Tuning an antibody against a Geobacteraceae histidine kinase

The target is a histidine kinase from Geobacteraceae, and the sequence used here may be just one domain of it. The site spans several helices and adjoining loops, where hydrophobic side chains lie among polar and charged ones. The binder is an antibody Fv. Every structure and binding effect described here is computed, and none is measured.

Target sequence: MAESTIFLVEDNPDDAFLVSRIIGKVCSETIIVARDGEEATNLLQGMAADGSYRQIRLVLLDLKLPKINGIEVLQAIRNSDPLRDLPVAILTSSDNDTDQERCRVLGVLDYIFKPLTADRLQRVLSLTKDI

Starting design: VH: EVQLVESGGGLVQPGGSLRLSCAASGFSISIFKIHWVRQAPGKGLEWVASILPLFSETSYADSVKGRFTISADTSKNTAYLQMNSLRAEDTAVYYCARLEYTYDSGGPTYPLDYWGQGTLVTVSS VL: DIQMTQSPSSLSASVGDRVTITCRASQSNIGNYVAWYQQKPGKAPKLLIYSASTLQSGVPSRFSGSRSGTDFTLTISSLQPEDFATYYCQQSYDRPHLTFGQGTKVELK

Computed backbone of the complex, before any changes:
Amino acid sequence: MAESTIFLVEDNPDDAFLVSRIIGKVCSETIIVARDGEEATNLLQGMAADGSYRQIRLVLLDLKLPKINGIEVLQAIRNSDPLRDLPVAILTSSDNDTDQERCRVLGVLDYIFKPLTADRLQRVLSLTKDI
Amino acid sequence: EVQLVESGGGLVQPGGSLRLSCAASGFSISIFKIHWVRQAPGKGLEWVASILPLFSETSYADSVKGRFTISADTSKNTAYLQMNSLRAEDTAVYYCARLEYTYDSGGPTYPLDYWGQGTLVTVSS
Amino acid sequence: DIQMTQSPSSLSASVGDRVTITCRASQSNIGNYVAWYQQKPGKAPKLLIYSASTLQSGVPSRFSGSRSGTDFTLTISSLQPEDFATYYCQQSYDRPHLTFGQGTKVELK
Repeated sequence: MAESTIFLVEDNPDDAFLVSRIIGKVCSETIIVARDGEEATNLLQGMAADGSYRQIRLVLLDLKLPKINGIEVLQAIRNSDPLRDLPVAILTSSDNDTDQERCRVLGVLDYIFKPLTADRLQRVLSLTKDI
Repeated sequence: EVQLVESGGGLVQPGGSLRLSCAASGFSISIFKIHWVRQAPGKGLEWVASILPLFSETSYADSVKGRFTISADTSKNTAYLQMNSLRAEDTAVYYCARLEYTYDSGGPTYPLDYWGQGTLVTVSS
Repeated sequence: DIQMTQSPSSLSASVGDRVTITCRASQSNIGNYVAWYQQKPGKAPKLLIYSASTLQSGVPSRFSGSRSGTDFTLTISSLQPEDFATYYCQQSYDRPHLTFGQGTKVELK
């Protein structure tokens, strides 16, 4: 059986823990956590190669990441043939208008200012398409 | 300012080899899809190959599979097209171009928004 | 592969004329995944229109694009001297295999 997954990209371990607890309250999906943009892209490349990216229901992506930043991760996802349609929502402390517009033209489902709430996550998940 | 500059074109005999370069500035090639598109003299545009360096994704037109290899060196911000077993029909101006994903009210689209000036490859005995 | 058939292959026009170029897709389900490019002699192609009808930044408003079924149209409402060039349509639905129309040369009458 295919398992559904939430892919969380967050470099702050306290934030990753809090977000993971909210995910666990809202849904039963498996959680994959990447701690920086390099780890995120390496994991996504592997999932593209073996087809497991199809199990990703939602990517929660912080923009402020070390190594490869969140805008760059999002850009690469959209430019990838297998990954281009991944559902992505931004979860970040950035309120920069330029970042918001760039994410909008890159087709994100939502741009969420931290902190994440269970209600906001439920609304974003309702926008994701079941297979 | 986004720029792409091709180099490495020239005259080569059939069966020979040539390596083209596409030097990028104003953006990182690692996260963009870079395409090679060629144009034979007096003819239209033909897609050749593409690379997305960060994910090591490559694709080739059927006419060049097995003969051409696209690669990138992200530390030099440069893409390459290695052309082997060249044929007369490979004679063309070779452009590199950047594919940019964009999303609007009509949905996602993938235009080639920036092009280099081209480099001429002539395959002649 | 999805073929894009342009018509006409060439046309002669005067400054101020309305010019229409058509691209027909070989299948009906390609959505708005069509771009238009302008190419002047000795120069690289330049993006004019993407998503069938969206004008690229910096392109004059006399250029427009539309779709009707499998037919995609580029229109120049009032031809200017700098618009004499070759125009190409391109589909991006069947990626990675980008396909270009064969081009339409617009010449001074």

Heavy-chain residues carry the prefix H:, light-chain residues carry L:, and residues without a prefix belong to the target. Numbering runs sequentially along each chain, with no antibody scheme. Each round makes substitutions in the baseline, the best design so far.

Round 1 tries H:E57R in CDR-H2, and predicted binding is much weaker. In the baseline, H:Glu57 hydrogen bonds to Ser80 and the backbone of Asp81 and rests against Pro82. Its charge lies near the like charge of Asp81, so arginine looks attractive on paper, yet the variant cannot be placed reliably on the target. The glutamate's fit and hydrogen bonds may outweigh any repulsion. The starting design remains the baseline.

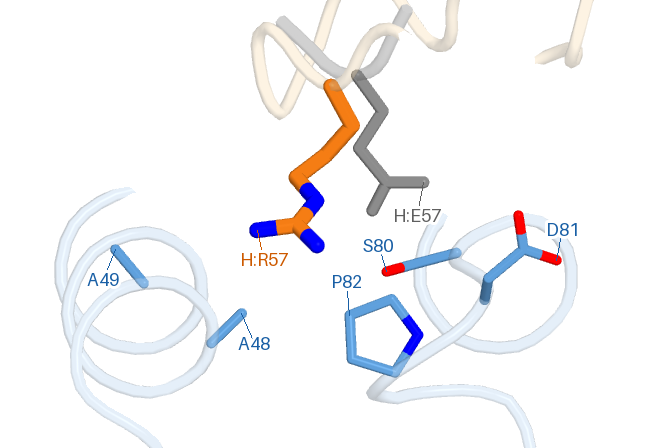
H:E57R beside Ser80, Asp81 and Pro82, with the old side chain in gray, the new one in orange and target residues in blue. In every panel, a dashed line is a polar contact in that particular model; the text counts only contacts that most of the models share.

Round 2 combines H:L52M, H:E57H and H:Y101L, and the design ranks far worse. H:Leu52 in CDR-H2 normally lies against Asn79 and Ser80, while H:Tyr101 in CDR-H3 leans on Arg78 and Leu106 and makes a backbone hydrogen bond to Asn79. With H:Glu57 also replaced and no dependable model of the complex, no single substitution can be blamed. None is kept.

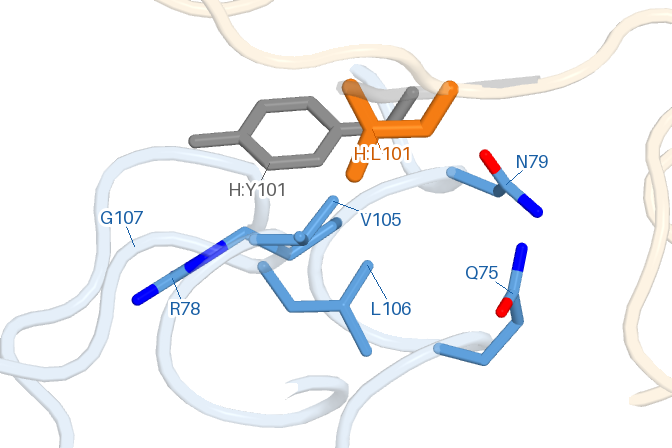
H:Y101L with Arg78, Asn79 and Leu106 of the target.

With H:L52W alone in round 3, predicted affinity is far lower. The variant has no convincing binding position, but a plausible reading is that the space leucine fills beside Asn79 and Ser80 is too tight for a broad, rigid indole ring. The leucine stays.

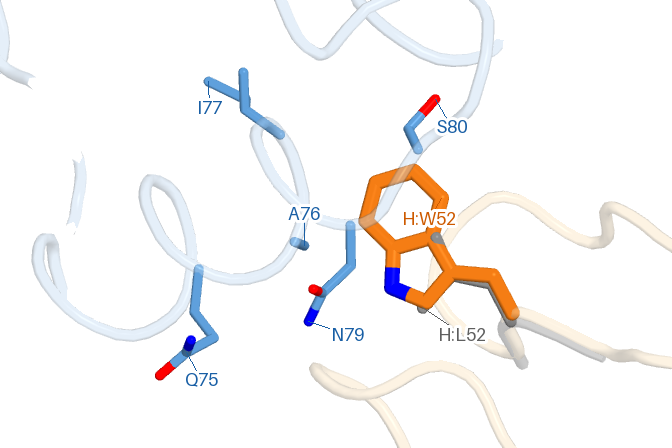
H:L52W laid onto the earlier design's pose, near Ala76, Asn79 and Ser80.

Round 4 brings H:F32Y, H:E57Q and H:T102S, a set expected to hurt badly. In the baseline, H:Phe32 of CDR-H1 sits against Gln75, and H:Thr102 of CDR-H3 only grazes Val105. Glutamine keeps roughly the shape of H:Glu57 but loses the charge and swaps an acceptor oxygen for a donor group, which could upset the bonds to the target's loop. The new contacts are too uncertain to check this, and the set is dropped.

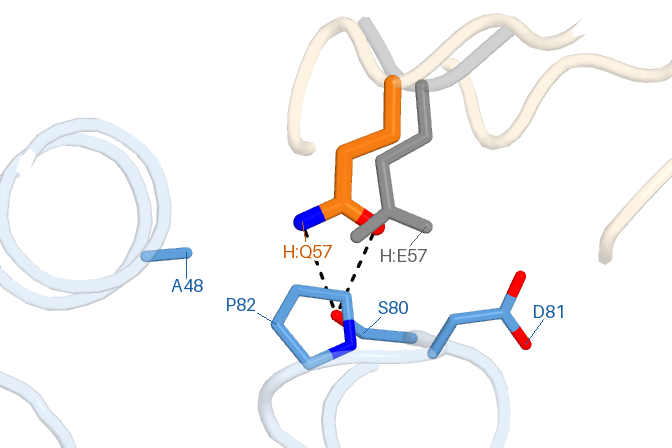
H:E57Q next to Ser80, Asp81 and Pro82.

In round 5, H:Y110F in CDR-H3 leaves predicted binding about the same. The tyrosine only brushes Arg78 and Arg84, whereas phenylalanine settles against Arg84. The hydroxyl seems to matter little in this baseline, which keeps its tyrosine.

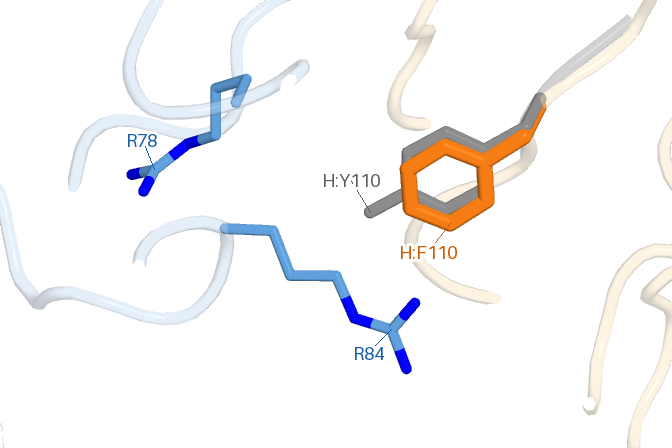
H:Y110F with Arg78 and Arg84.

Round 6 tests H:F32L, H:E57S and H:L99Y, and predicted binding is much weaker. The set removes the ring beside Gln75, shortens the side chain that reaches Ser80 and Pro82, and adds bulk where H:Leu99 of CDR-H3 just skims Asn79. Any of these could contribute, and no trustworthy complex emerges to tell them apart. The baseline is unchanged.

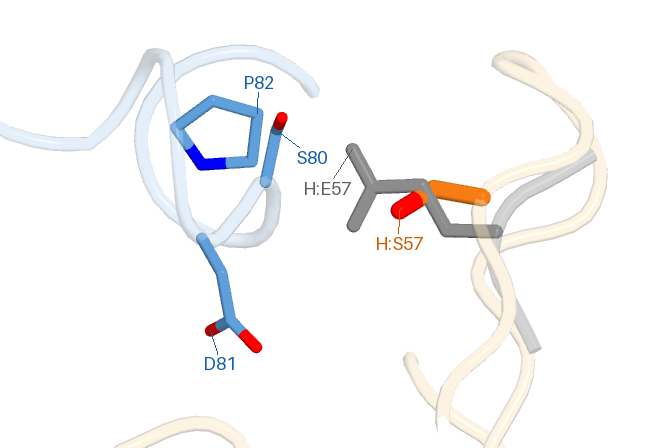
H:E57S beside Ser80, Asp81 and Pro82.

The substitution in round 7, H:K33I in CDR-H1, ranks far worse. H:Lys33 forms a salt bridge with Asp81 and a hydrogen bond to the backbone of Asn79. Isoleucine can do neither and simply rests on Asn79. The close approach of like charges between H:Glu57 and Asp81 also disappears, without rescuing the design. This spot appears to need the reach and positive charge of lysine, which is retained.

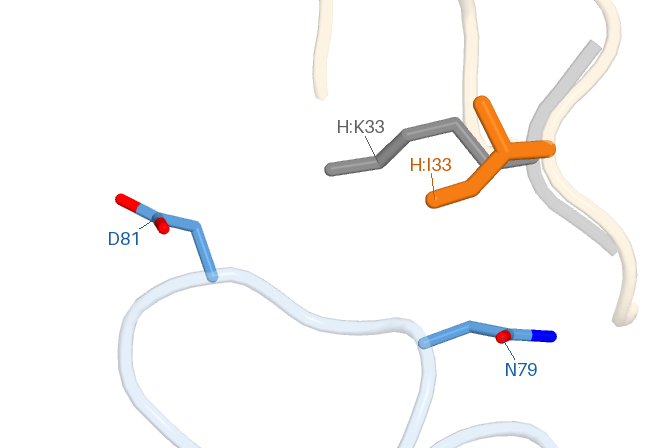
H:K33I with Asn79 and Asp81.

Round 8 makes H:F55N in CDR-H2, and predicted affinity falls sharply. The H:Phe55 ring nestles among Thr41, Gln45, Ala76, Ser80 and Leu83, while its backbone hydrogen bonds to Gln45. A small, polar asparagine probably cannot fill that space between the helices, though the variant's placement is too uncertain to show it. Phenylalanine stays.

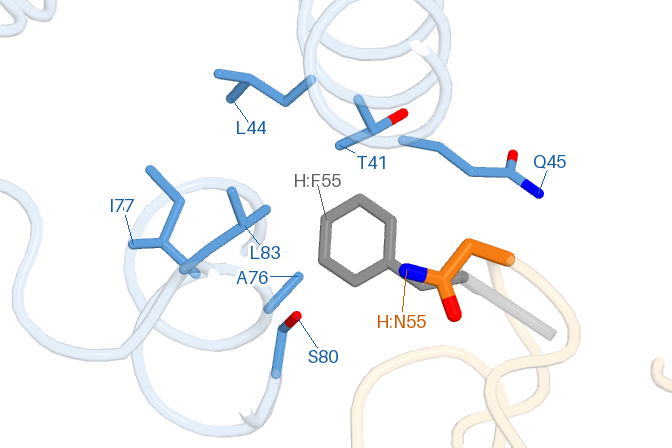
H:F55N among Thr41, Gln45, Ala76, Ser80 and Leu83.

Round 9 joins H:F32H, H:E57K and H:T102N, which together rank far worse and are discarded. Again there is no reliable bound arrangement. Lysine repeats the charge reversal of round 1, so losing H:Glu57 is a reasonable suspect, but the more polar ring beside Gln75 and the change near Val105 may also count.

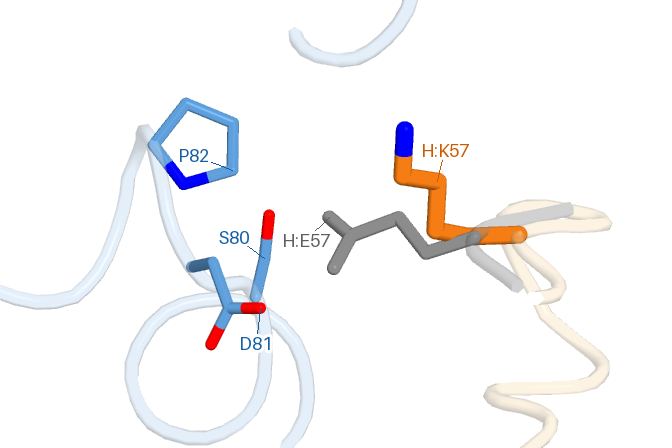
H:E57K near Ser80, Asp81 and Pro82.

Round 10 combines H:F32Y, H:T102S and H:Y103R, and predicted binding is stronger. H:Tyr32 keeps an aromatic ring against Gln75, and H:Ser102 makes no lasting contact where threonine grazed Val105. In CDR-H3, H:Arg103 still lies against Gly107, but in this model it lacks the old tyrosine's packing and backbone hydrogen bond with Val105. Elsewhere, H:Phe55 reaches Ile77, H:Tyr110 settles on Arg84, and L:Arg95 in CDR-L3 gains a hydrogen bond to the backbone of Asp81.

The benefit may come from a small adjustment across the interface, and it cannot be assigned to one substitution. All three enter the new baseline. Because H:F32Y and H:T102S also appear in round 4, H:E57Q now looks the likelier cause of that loss.

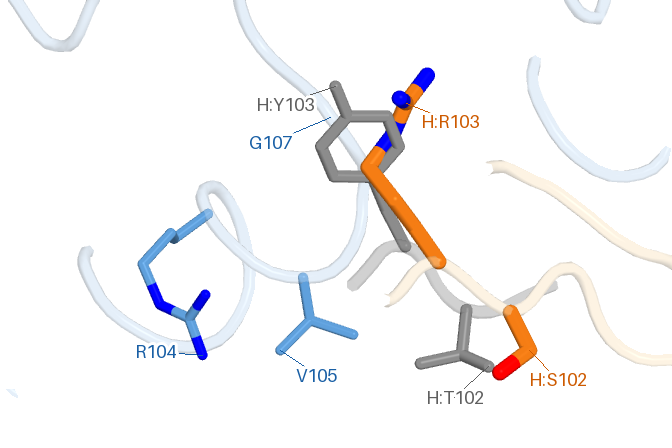
H:Y103R and H:T102S with Arg104, Val105 and Gly107.

H:S56G, the CDR-H2 substitution of round 11, ranks about level with the baseline. Serine and glycine both make only glancing contact with Gln45, which suggests that this side chain contributes little. L:Arg95 loses its hydrogen bond to the Asp81 backbone at no evident cost. The serine is kept.

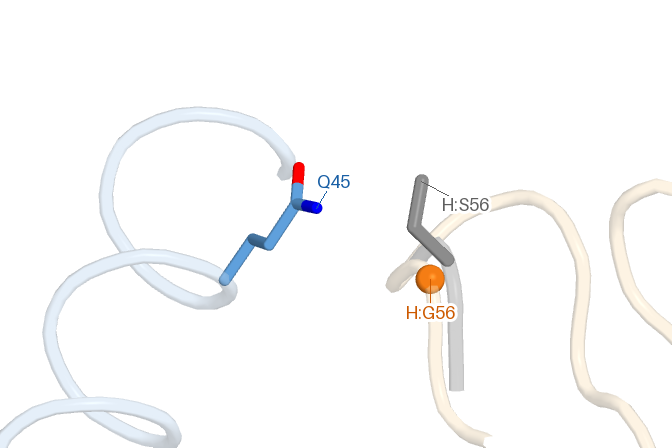
H:S56G beside Gln45.

Round 12 applies H:F55S, L:S92D and L:R95Q, and predicted binding is far weaker. In the baseline, L:Arg95 lies against Asp81 and Arg84 and forms a salt bridge with Asp85, while its CDR-L3 neighbor L:Ser92 hardly reaches Arg84. The variant yields no credible complex. Losing the H:Phe55 ring could be enough, judging by round 8, but neutral glutamine also cannot make the salt bridge. The set is not carried forward.

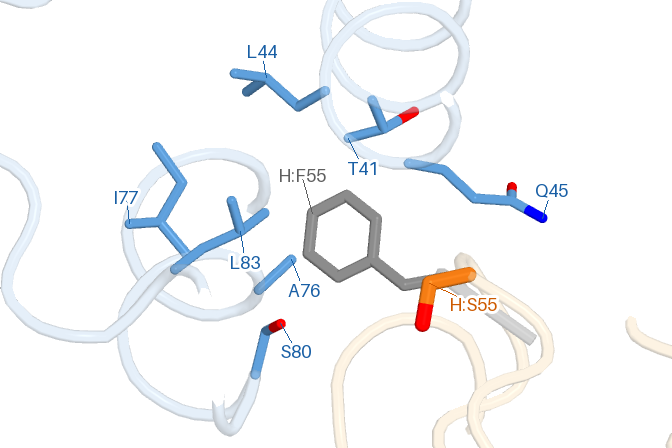
H:F55S among Thr41, Gln45, Ala76, Ile77 and Leu83.

Round 13 introduces H:P111Y in CDR-H3, which is expected to help. Neither proline nor tyrosine holds a steady contact with the target here, so the effect is probably indirect. H:Tyr32 gains a hydrogen bond to Gln75, H:Glu100 recovers the one it makes to Gln75 in the starting design, and H:Tyr110 bonds to the backbone of Arg78. In exchange, H:Phe55 leaves Ile77 and H:Tyr101 loses its backbone bond to Asn79. Proline restricts backbone geometry, and replacing it may let the loop position its other residues better. This design becomes the baseline.

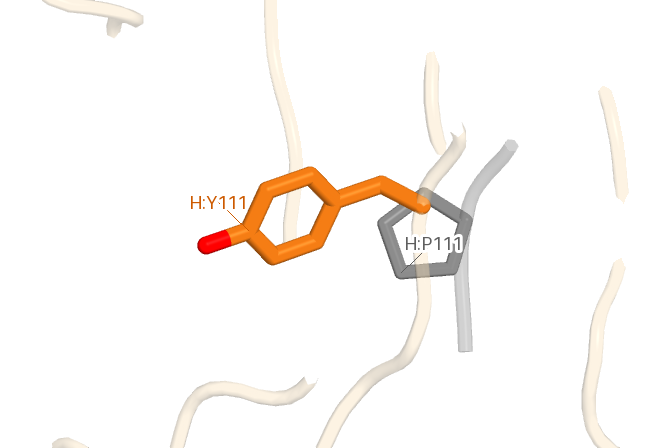
H:P111Y, with no target residue close enough to be drawn.

In round 14, H:L54F in CDR-H2 gives lower predicted affinity. Leucine touches Thr41 and Ile68, and phenylalanine keeps both while extending to Val73 and Ala76. Next door, H:Phe55 regains Ile77 but loses its backbone hydrogen bond to Gln45, which bonds to H:Ser56 instead. The larger ring may nudge the loop out of its preferred fit, although the contacts alone do not clearly explain the loss. Leucine remains.

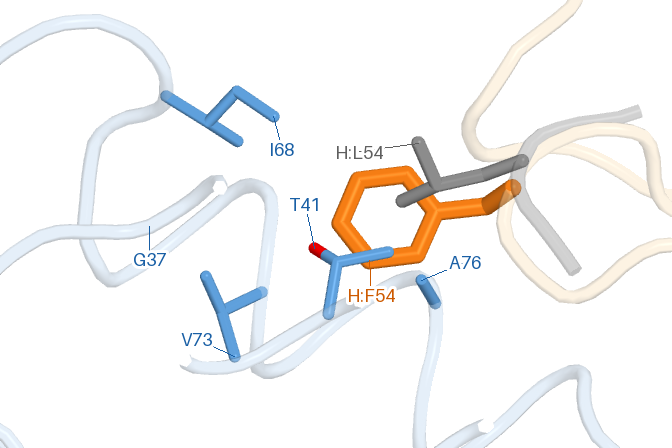
H:L54F with Thr41, Ile68, Val73 and Ala76.

Round 15 tries H:S102Y, and predicted binding is essentially unchanged. Tyrosine rests against Val105, which serine only brushes in the current baseline. Extra contact at this position seems to be worth little, and the serine stays.

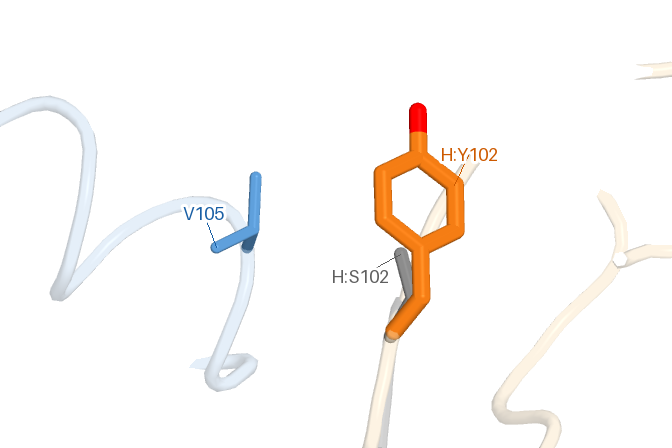
H:S102Y next to Val105.

Round 16 makes L:R95Y, and the design ranks worse. Tyrosine keeps the contact with Arg84, avoids the like charge there and hydrogen bonds to the backbone of Asn79, while L:Pro96 comes against Asp81. However, the arginine's salt bridge with Asp85 and its hydrogen bond to the Asp81 backbone are gone. Those interactions apparently count for more than their replacements, so arginine is kept.

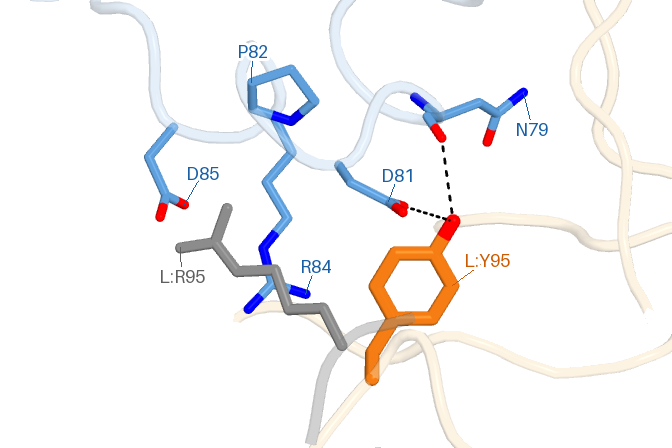
L:R95Y with Asn79, Asp81, Arg84 and Asp85.

The best design overall is the one from round 13, carrying H:F32Y, H:T102S, H:Y103R and H:P111Y. It ranks far better than the starting design, and its interface is predicted with confidence.

Final design: VH: EVQLVESGGGLVQPGGSLRLSCAASGFSISIYKIHWVRQAPGKGLEWVASILPLFSETSYADSVKGRFTISADTSKNTAYLQMNSLRAEDTAVYYCARLEYSRDSGGPTYYLDYWGQGTLVTVSS VL: DIQMTQSPSSLSASVGDRVTITCRASQSNIGNYVAWYQQKPGKAPKLLIYSASTLQSGVPSRFSGSRSGTDFTLTISSLQPEDFATYYCQQSYDRPHLTFGQGTKVELK

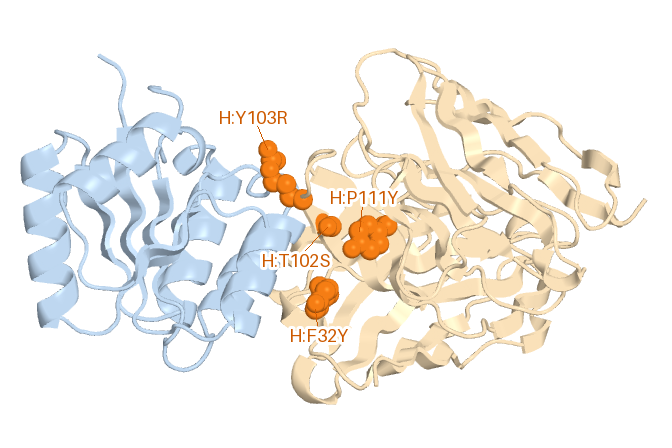
The whole final complex, with the target in pale blue, the binder in pale orange and the side chains that differ from the start as orange spheres.

The predictions favor a binder that meets the stretch from Asn79 to Asp85 with specific polar partners: H:Lys33 for Asp81, L:Arg95 for Asp85, and H:Glu57 for Ser80 and the Asp81 backbone. The last two are preferred even with a like charge nearby. Against the helices, they favor a large hydrophobic ring at H:Phe55, supported by the medium-sized aliphatic side chains of H:Leu52 and H:Leu54, with H:Ile31 lying on Glu72, Gln75 and Ala76.

Across the rest of the site, the favored design uses H:Tyr32 and H:Glu100 as polar partners for Gln75 and Arg102, and sets the rings of H:Tyr101 and H:Tyr110 against Arg78. H:Arg103 lies on Gly107 and, in the final model, makes the backbone hydrogen bond with Val105. H:Tyr111 is preferred to proline, probably through its effect on the loop.

The changes to avoid, according to the predictions, are trading away the charged partners of the target's loop, replacing H:Phe55 with a small polar residue, and swapping either neighboring leucine for a bulky aromatic. Additional contact alone is not expected to strengthen binding at this site.